Edits to a minibinder against a Salegentibacter lipocalin-like protein

The target is a lipocalin-like domain-containing protein from Salegentibacter, or possibly one domain of it.

Target sequence: MKLQFSLCFLFLSIGVCAQQTQDLEGTWRWTSPNGEDNFELTLEYIDGSKIRGKHCSVFHNGEKMDCQKRENDYSINLIKIAKNIYDGTIESRYSATSGRIRVQYHPQDVSLSFVLKAYPPGEFYLPDRALLYR

Starting binder: NEEGESRSEYERYREELKEEYMEQFKKLVKELKKRLKEKKKQAKSKKDEELVEPIEDILKQIMEYFEELYEENNLFLMKAFIRAVRKMAKRLQ

Here is the predicted structure of the unmutated complex.
Amino acid sequence: MKLQFSLCFLFLSIGVCAQQTQDLEGTWRWTSPNGEDNFELTLEYIDGSKIRGKHCSVFHNGEKMDCQKRENDYSINLIKIAKNIYDGTIESRYSATSGRIRVQYHPQDVSLSFVLKAYPPGEFYLPDRALLYR
Amino acid sequence: NEEGESRSEYERYREELKEEYMEQFKKLVKELKKRLKEKKKQAKSKKDEELVEPIEDILKQIMEYFEELYEENNLFLMKAFIRAVRKMAKRLQ
């Protein structure tokens, strides 16, 4: 009886924890209201608290491209600072300069908010803020 | 099983849409190149030349990226580039 209750509790706890540690995995997309700017994030976990990723911006109806294209390179690094909240950096591939970002996962509507907290000092084409979906 | 069938139907839909996007892109690029060629023949001012050259440069970059997006099945960015080429062609009417 004790063992049976303990196993059920552990099983439920493990299942919930595993899902939360992978919630940001994958590709997230945003388009500006006028349709001229597009932004994509592809995120992968390094471990339970660290995420790396790639971005691609297609801004001004395709006239400006700021994209990480190389297979073995990453433009985004994130560290978990609270539940569903990550802080880190994004490197503009237009100017090779980095800004600081916050990324927050919203489980209610399965969305990802992205905010540039500090701009890259060089030229960049990244959204100041975006709400991304899968 | 039903899950396997749903996934297979979803994948078929995405593949069909990907091929449709490729066909749209090819058609739009052909039209844009035609309009660029005609604008270059009829250029009567520096303003006309300054319109054409940036579009040619951007189109070259778009074509290279579009091939990569096609191989990656990235329908989202493929659609963005189709929209971009369509708008560039309109600027040359």

All structures and outcomes here come from prediction, and no affinity has been measured.

1. The first mutant changes N to D at position 74, and predicted affinity falls sharply. In the starting design, this binder loop residue hydrogen-bonds to target E40. Aspartate cannot donate that bond and brings a negative charge toward the glutamate, which may contribute here. The mutant has no reliable docked structure, and the starting binder remains the working design.

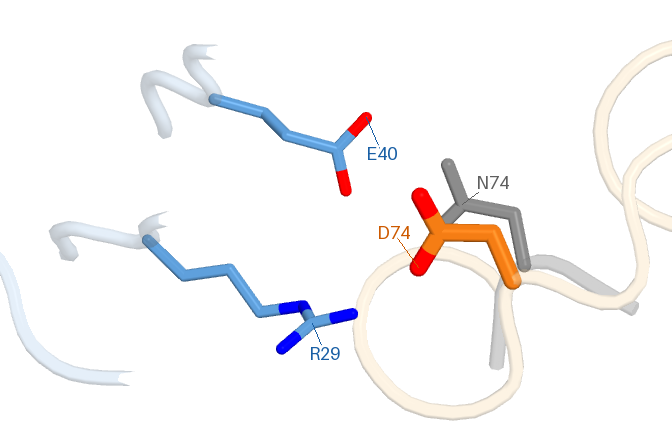
N to D at binder position 74, overlaid on the earlier pose near target R29 and E40, with the old side chain gray, the new one orange and target residues blue. Dashes in these pictures mark polar contacts in a single prediction; the text follows the consensus of the predictions, so the two can differ.

2. With A to V at position 80, the modelled interaction gets much stronger. The alanine, in binder helix 3, rests against target N38, while valine keeps that contact and also reaches target V58. Its extra methyl groups probably fill spare room against the target's strands. V80 enters the working design.

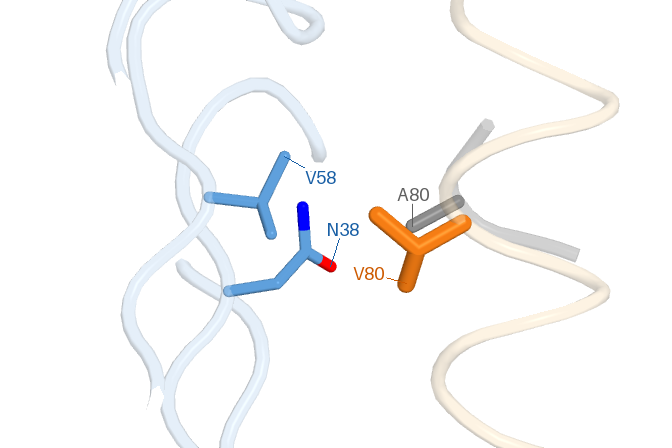
A to V at binder position 80, with target N38 and V58.

3. Changing M to N at position 88 sends computed binding far up. Methionine in helix 3 lies against target G62, whereas asparagine hydrogen-bonds to that loop residue's backbone. Glycine leaves its backbone accessible, which plausibly suits a short amide. Binder I58, F81 and A84 also gain contacts with target M65, C56 and G62, respectively. The edit is kept.

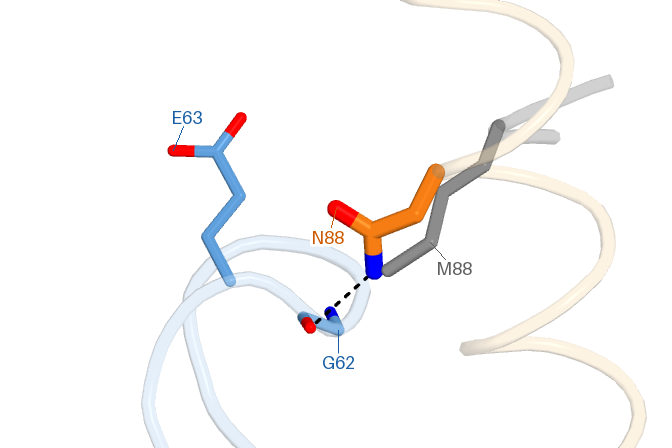
M to N at binder position 88, with target G62 and E63.

4. The edit L to N at position 77 is expected to hurt badly. Binder L77, in helix 3, sits against target E40 and C56, and the mutant cannot be placed with confidence. A shorter, polar side chain presumably covers this strand surface less well. Leucine stays.

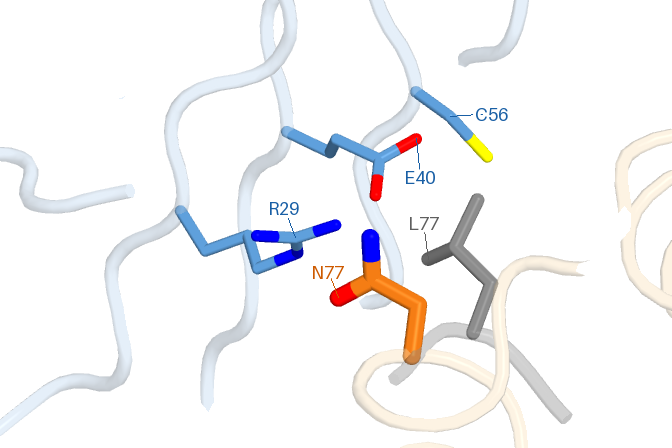
L to N at binder position 77, overlaid on the earlier pose near target R29, E40 and C56.

5. Replacing I with Y at position 58 gives a mutant that is far inferior by the score. The isoleucine in helix 2 makes a nonpolar contact with target M65. No dependable complex emerges with tyrosine, whose long, rigid ring may not fit there. The working design keeps I58.

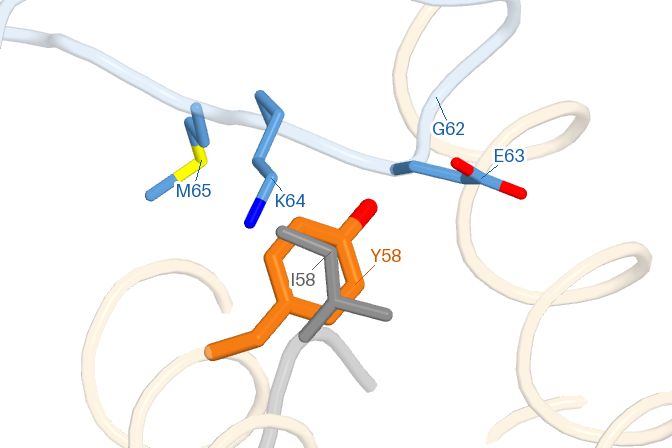
I to Y at binder position 58, with target G62, E63, K64 and M65.

6. Predicted affinity holds level with E to S at position 68. Binder E68, in helix 2, lies near the like-charged target E71, while serine makes no lasting contact. Hydrogen bonds appear from binder Q61 to target K69, binder Y65 to the target Q68 backbone, and binder R83 to target N61. Neither these nor the removal of the charge yields a net gain, and the edit is dropped.

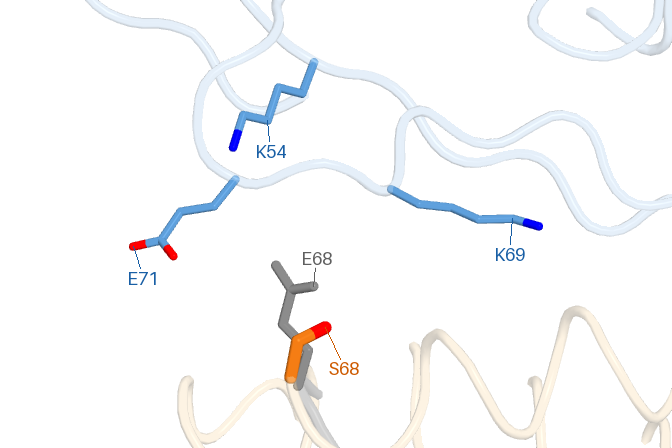
E to S at binder position 68, with target K54, K69 and E71.

7. Computed binding goes down steeply with V to L at position 80. Valine fits against target N38 and V58, but the leucine mutant has no trustworthy pose. Together with the alanine result, this suggests a tight size limit: alanine underfills the space and leucine is too long or the wrong shape. V80 is retained.

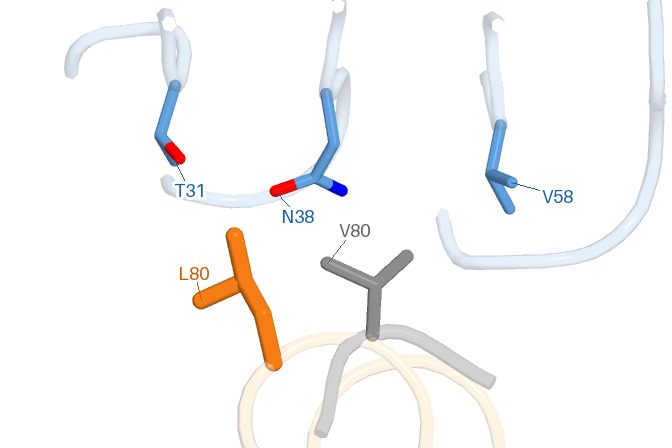
V to L at binder position 80, overlaid on the earlier pose near target T31, N38 and V58.

8. This mutant combines F to I at position 76 with R to Y at position 91, and the modelled interaction gets much weaker. Both sites are in helix 3. Binder F76 lies against target R29 and E40, and binder R91 forms a salt bridge with target E63. The mutant lacks both the flat ring and the positive charge, and its placement is uncertain. Either loss could be responsible, and neither edit is kept.

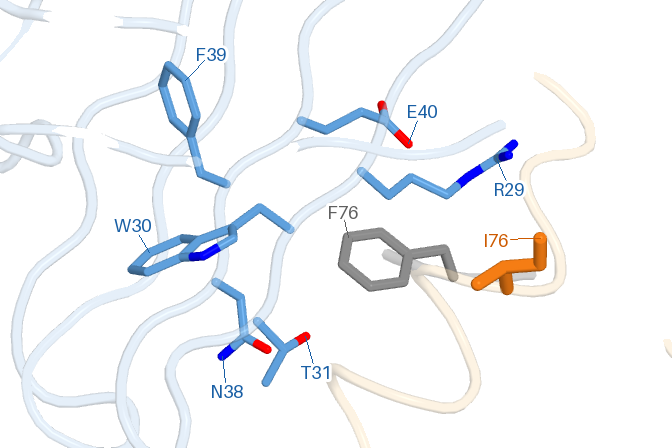
F to I at binder position 76, overlaid on the earlier pose near target R29, W30, T31, N38, F39 and E40.

9. With N to T at position 88, predicted affinity falls a long way. Asparagine bonds to the backbone of target G62, while the threonine mutant settles into no convincing pose. Threonine is polar too, but its hydroxyl has less reach and its branched shape suits a helix poorly, so polarity alone seems insufficient. N88 stays.

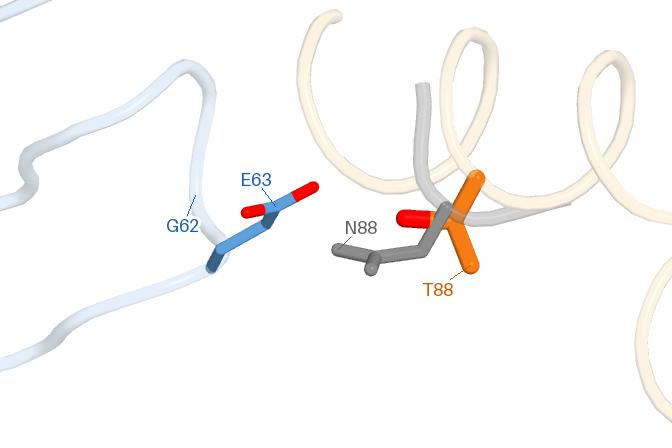
N to T at binder position 88, with target G62 and E63.

10. Two edits, E to Y at position 68 and F to W at position 76, together make the modelled interaction stronger. Binder Y68 only grazes target K54 and removes the negative charge near target E71. Binder W76 keeps the phenylalanine's contacts with target R29 and E40 and adds target F39, as might be expected of a broader ring. Binder I58 also gains target E63 and K64, and binder Y65 bonds to the target Q68 backbone. The credit cannot be divided, and both edits join the working design.

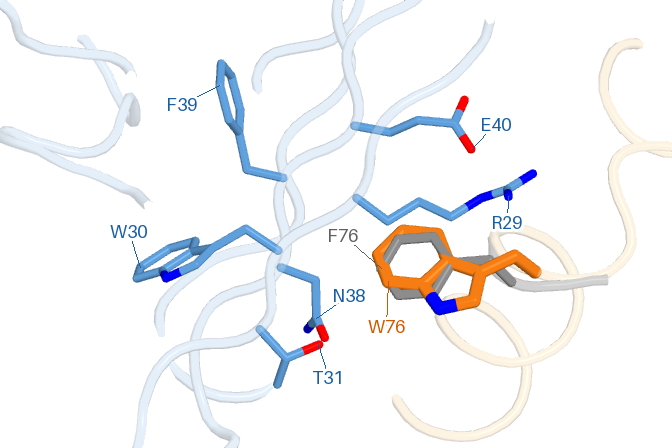
F to W at binder position 76, with target R29, W30, T31, N38, F39 and E40.

11. Pairing N to D at position 74 with K to H at position 87 leaves computed binding about where it was. Binder D74 exchanges the hydrogen bond to target E40 for an approach of like charges. In helix 3, histidine keeps the lysine's contact with target N61 and also touches and hydrogen-bonds to target E63. A loss and a gain might cancel, or both might be minor. Neither edit is adopted.

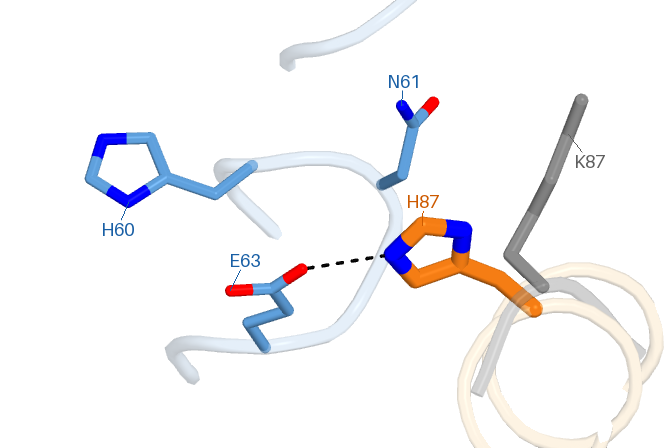
K to H at binder position 87, with target H60, N61 and E63.

12. On its own, N to D at position 74 now makes little difference to predicted affinity. The bond to target E40 again gives way to neighboring negative charges, so H87 seems to have had little to offset in mutant 11. The contrast with mutant 1 suggests that the improved interface tolerates a loss that the starting one cannot. N74 remains.

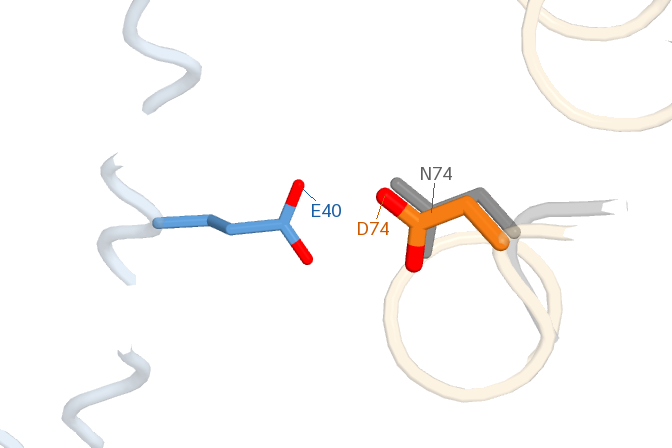
N to D at binder position 74, with target E40.

13. The edit E to L at position 2 is expected neither to help nor to hurt. This site in binder helix 1 has no persistent contact with the target as either residue, which probably explains why its charge is immaterial. The working design is unchanged.

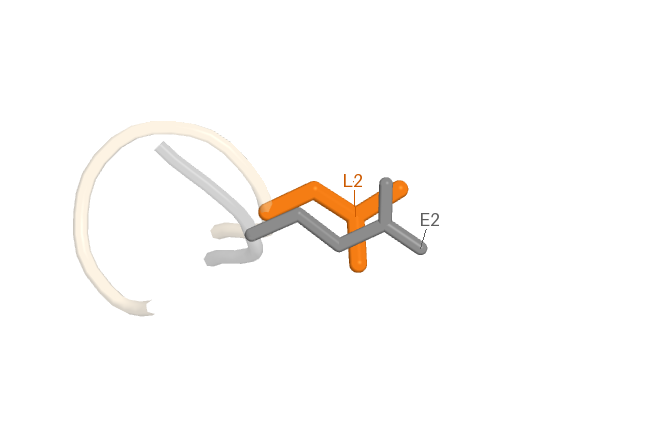
E to L at binder position 2, with no target residue near enough to draw.

14. Changing Y to L at position 68 gives a mutant that is comparable by the score. Tyrosine brushes target K54, and leucine brushes target K69. Binder W76 picks up target N38, and binder E72 no longer sits near the like-charged target E71. Position 68 appears peripheral, which points toward W76 as the source of the gain in mutant 10 without proving it. Y68 stays.

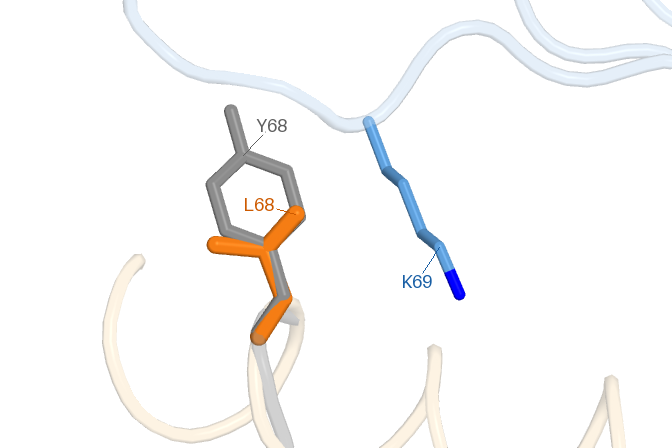
Y to L at binder position 68, with the old binder overlaid on the new pose near target K69.

15. The modelled interaction is essentially unchanged by Q to E at position 61. Both side chains lie against target M65 from helix 2. They are nearly the same shape, so this contact seems to depend little on the terminal group or its charge. The edit is not carried forward.

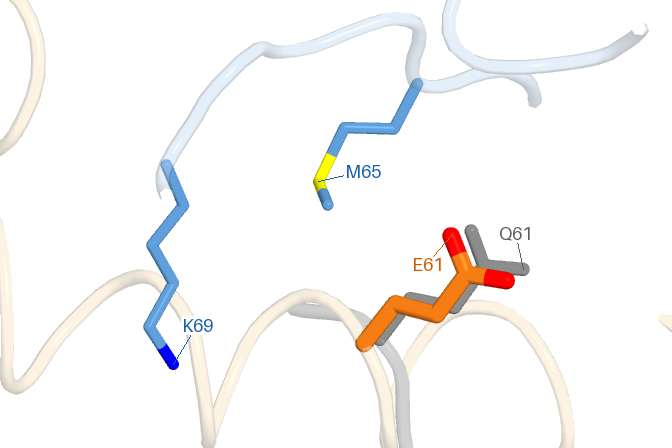
Q to E at binder position 61, with target M65 and K69.

16. With Y to V at position 65, computed binding stays roughly constant. The tyrosine in helix 2 spreads over target C56, M65, C67, Q68 and K69 and hydrogen-bonds to the Q68 backbone. Valine retains only target M65 and C67. Binder Y68 may compensate, since it now bonds to target K54 and lies against target K69 and R70, while binder E72 leaves the vicinity of target E71. The working design keeps Y65.

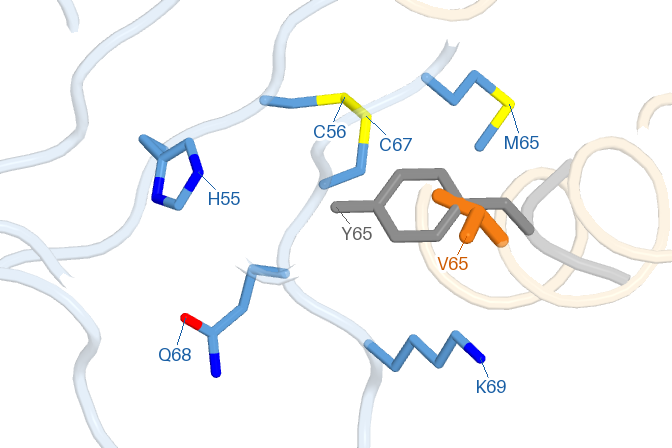
Y to V at binder position 65, with target H55, C56, M65, C67, Q68 and K69.

17. For Y to F at position 65, predicted affinity falls greatly. Phenylalanine still meets target M65, C67, Q68 and K69, but loses target C56 and the backbone hydrogen bond. Binder Y68 and E71 gain a contact and a salt bridge, respectively, with target R70, and binder E72 is again clear of target E71. The missing hydroxyl cannot be the whole reason, because valine also lacks it and is tolerated. The contacts leave this result unexplained, and the edit is discarded.

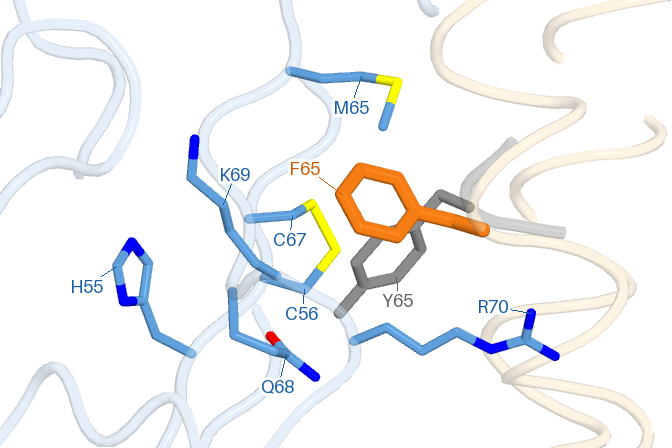
Y to F at binder position 65, with target H55, C56, M65, C67, Q68, K69 and R70.

18. Replacing N with K at position 88 makes the modelled interaction far weaker. The hydrogen bond to the target G62 backbone disappears, and lysine only skims target G62 and E63, forming no salt bridge. Binder K87 gains a bond to target N61, but binder I58 loses target K64 and binder R91 packs less closely on target E63. Like methionine and threonine, lysine apparently cannot match the amide's geometry. N88 is kept.

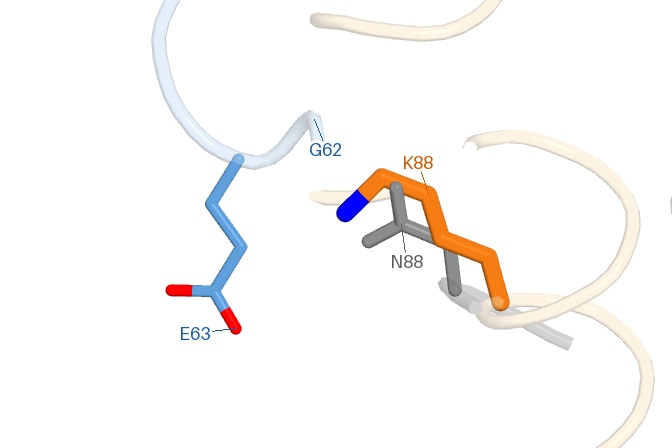
N to K at binder position 88, with target G62 and E63.

The best design overall is mutant 10, which carries Y68, W76, V80 and N88. It is far superior to the starting binder by the score, and its interface is predicted with confidence.

Final binder: NEEGESRSEYERYREELKEEYMEQFKKLVKELKKRLKEKKKQAKSKKDEELVEPIEDILKQIMEYFEYLYEENNLWLMKVFIRAVRKNAKRLQ

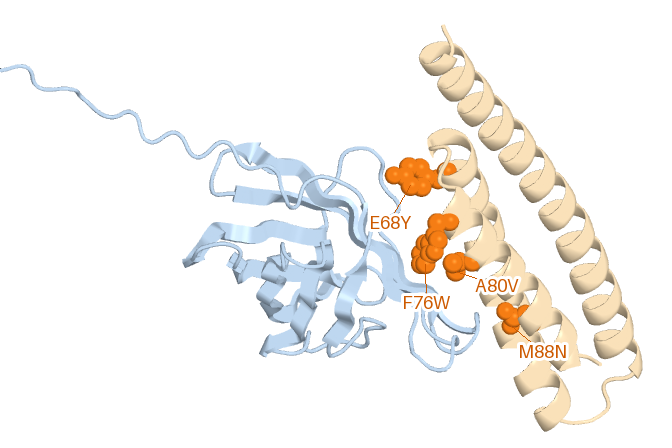
The final complex, with the target pale blue, the binder pale orange and the side chains that differ from the start as orange spheres.

Against this target, the predictions favor a closely fitted nonpolar face on binder helix 3, with specific polar contacts toward its end. The clearest preferences are valine at position 80, against target N38 and V58, and asparagine at 88, bonded to the target G62 backbone. Binder L77 covers target E40 and C56, and binder F81, never edited, lies on target C56, V58 and M65. A broad aromatic ring at 76 and a positive R91 opposite target E63 also appear favorable, though both sites change only in paired edits. On helix 2, the predictions favor a compact hydrophobic residue at 58 beside target M65, and tyrosine or valine at 65.

The substitutions they disfavor are tyrosine at 58, phenylalanine at 65, asparagine at 77, alanine or leucine at 80, methionine, threonine or lysine at 88, and I76 combined with Y91. Asparagine is the safer choice at 74, since aspartate beside target E40 is tolerated only in the improved design. Binder positions 2, 61, 68 and 87 accept the substitutions tried with little predicted effect.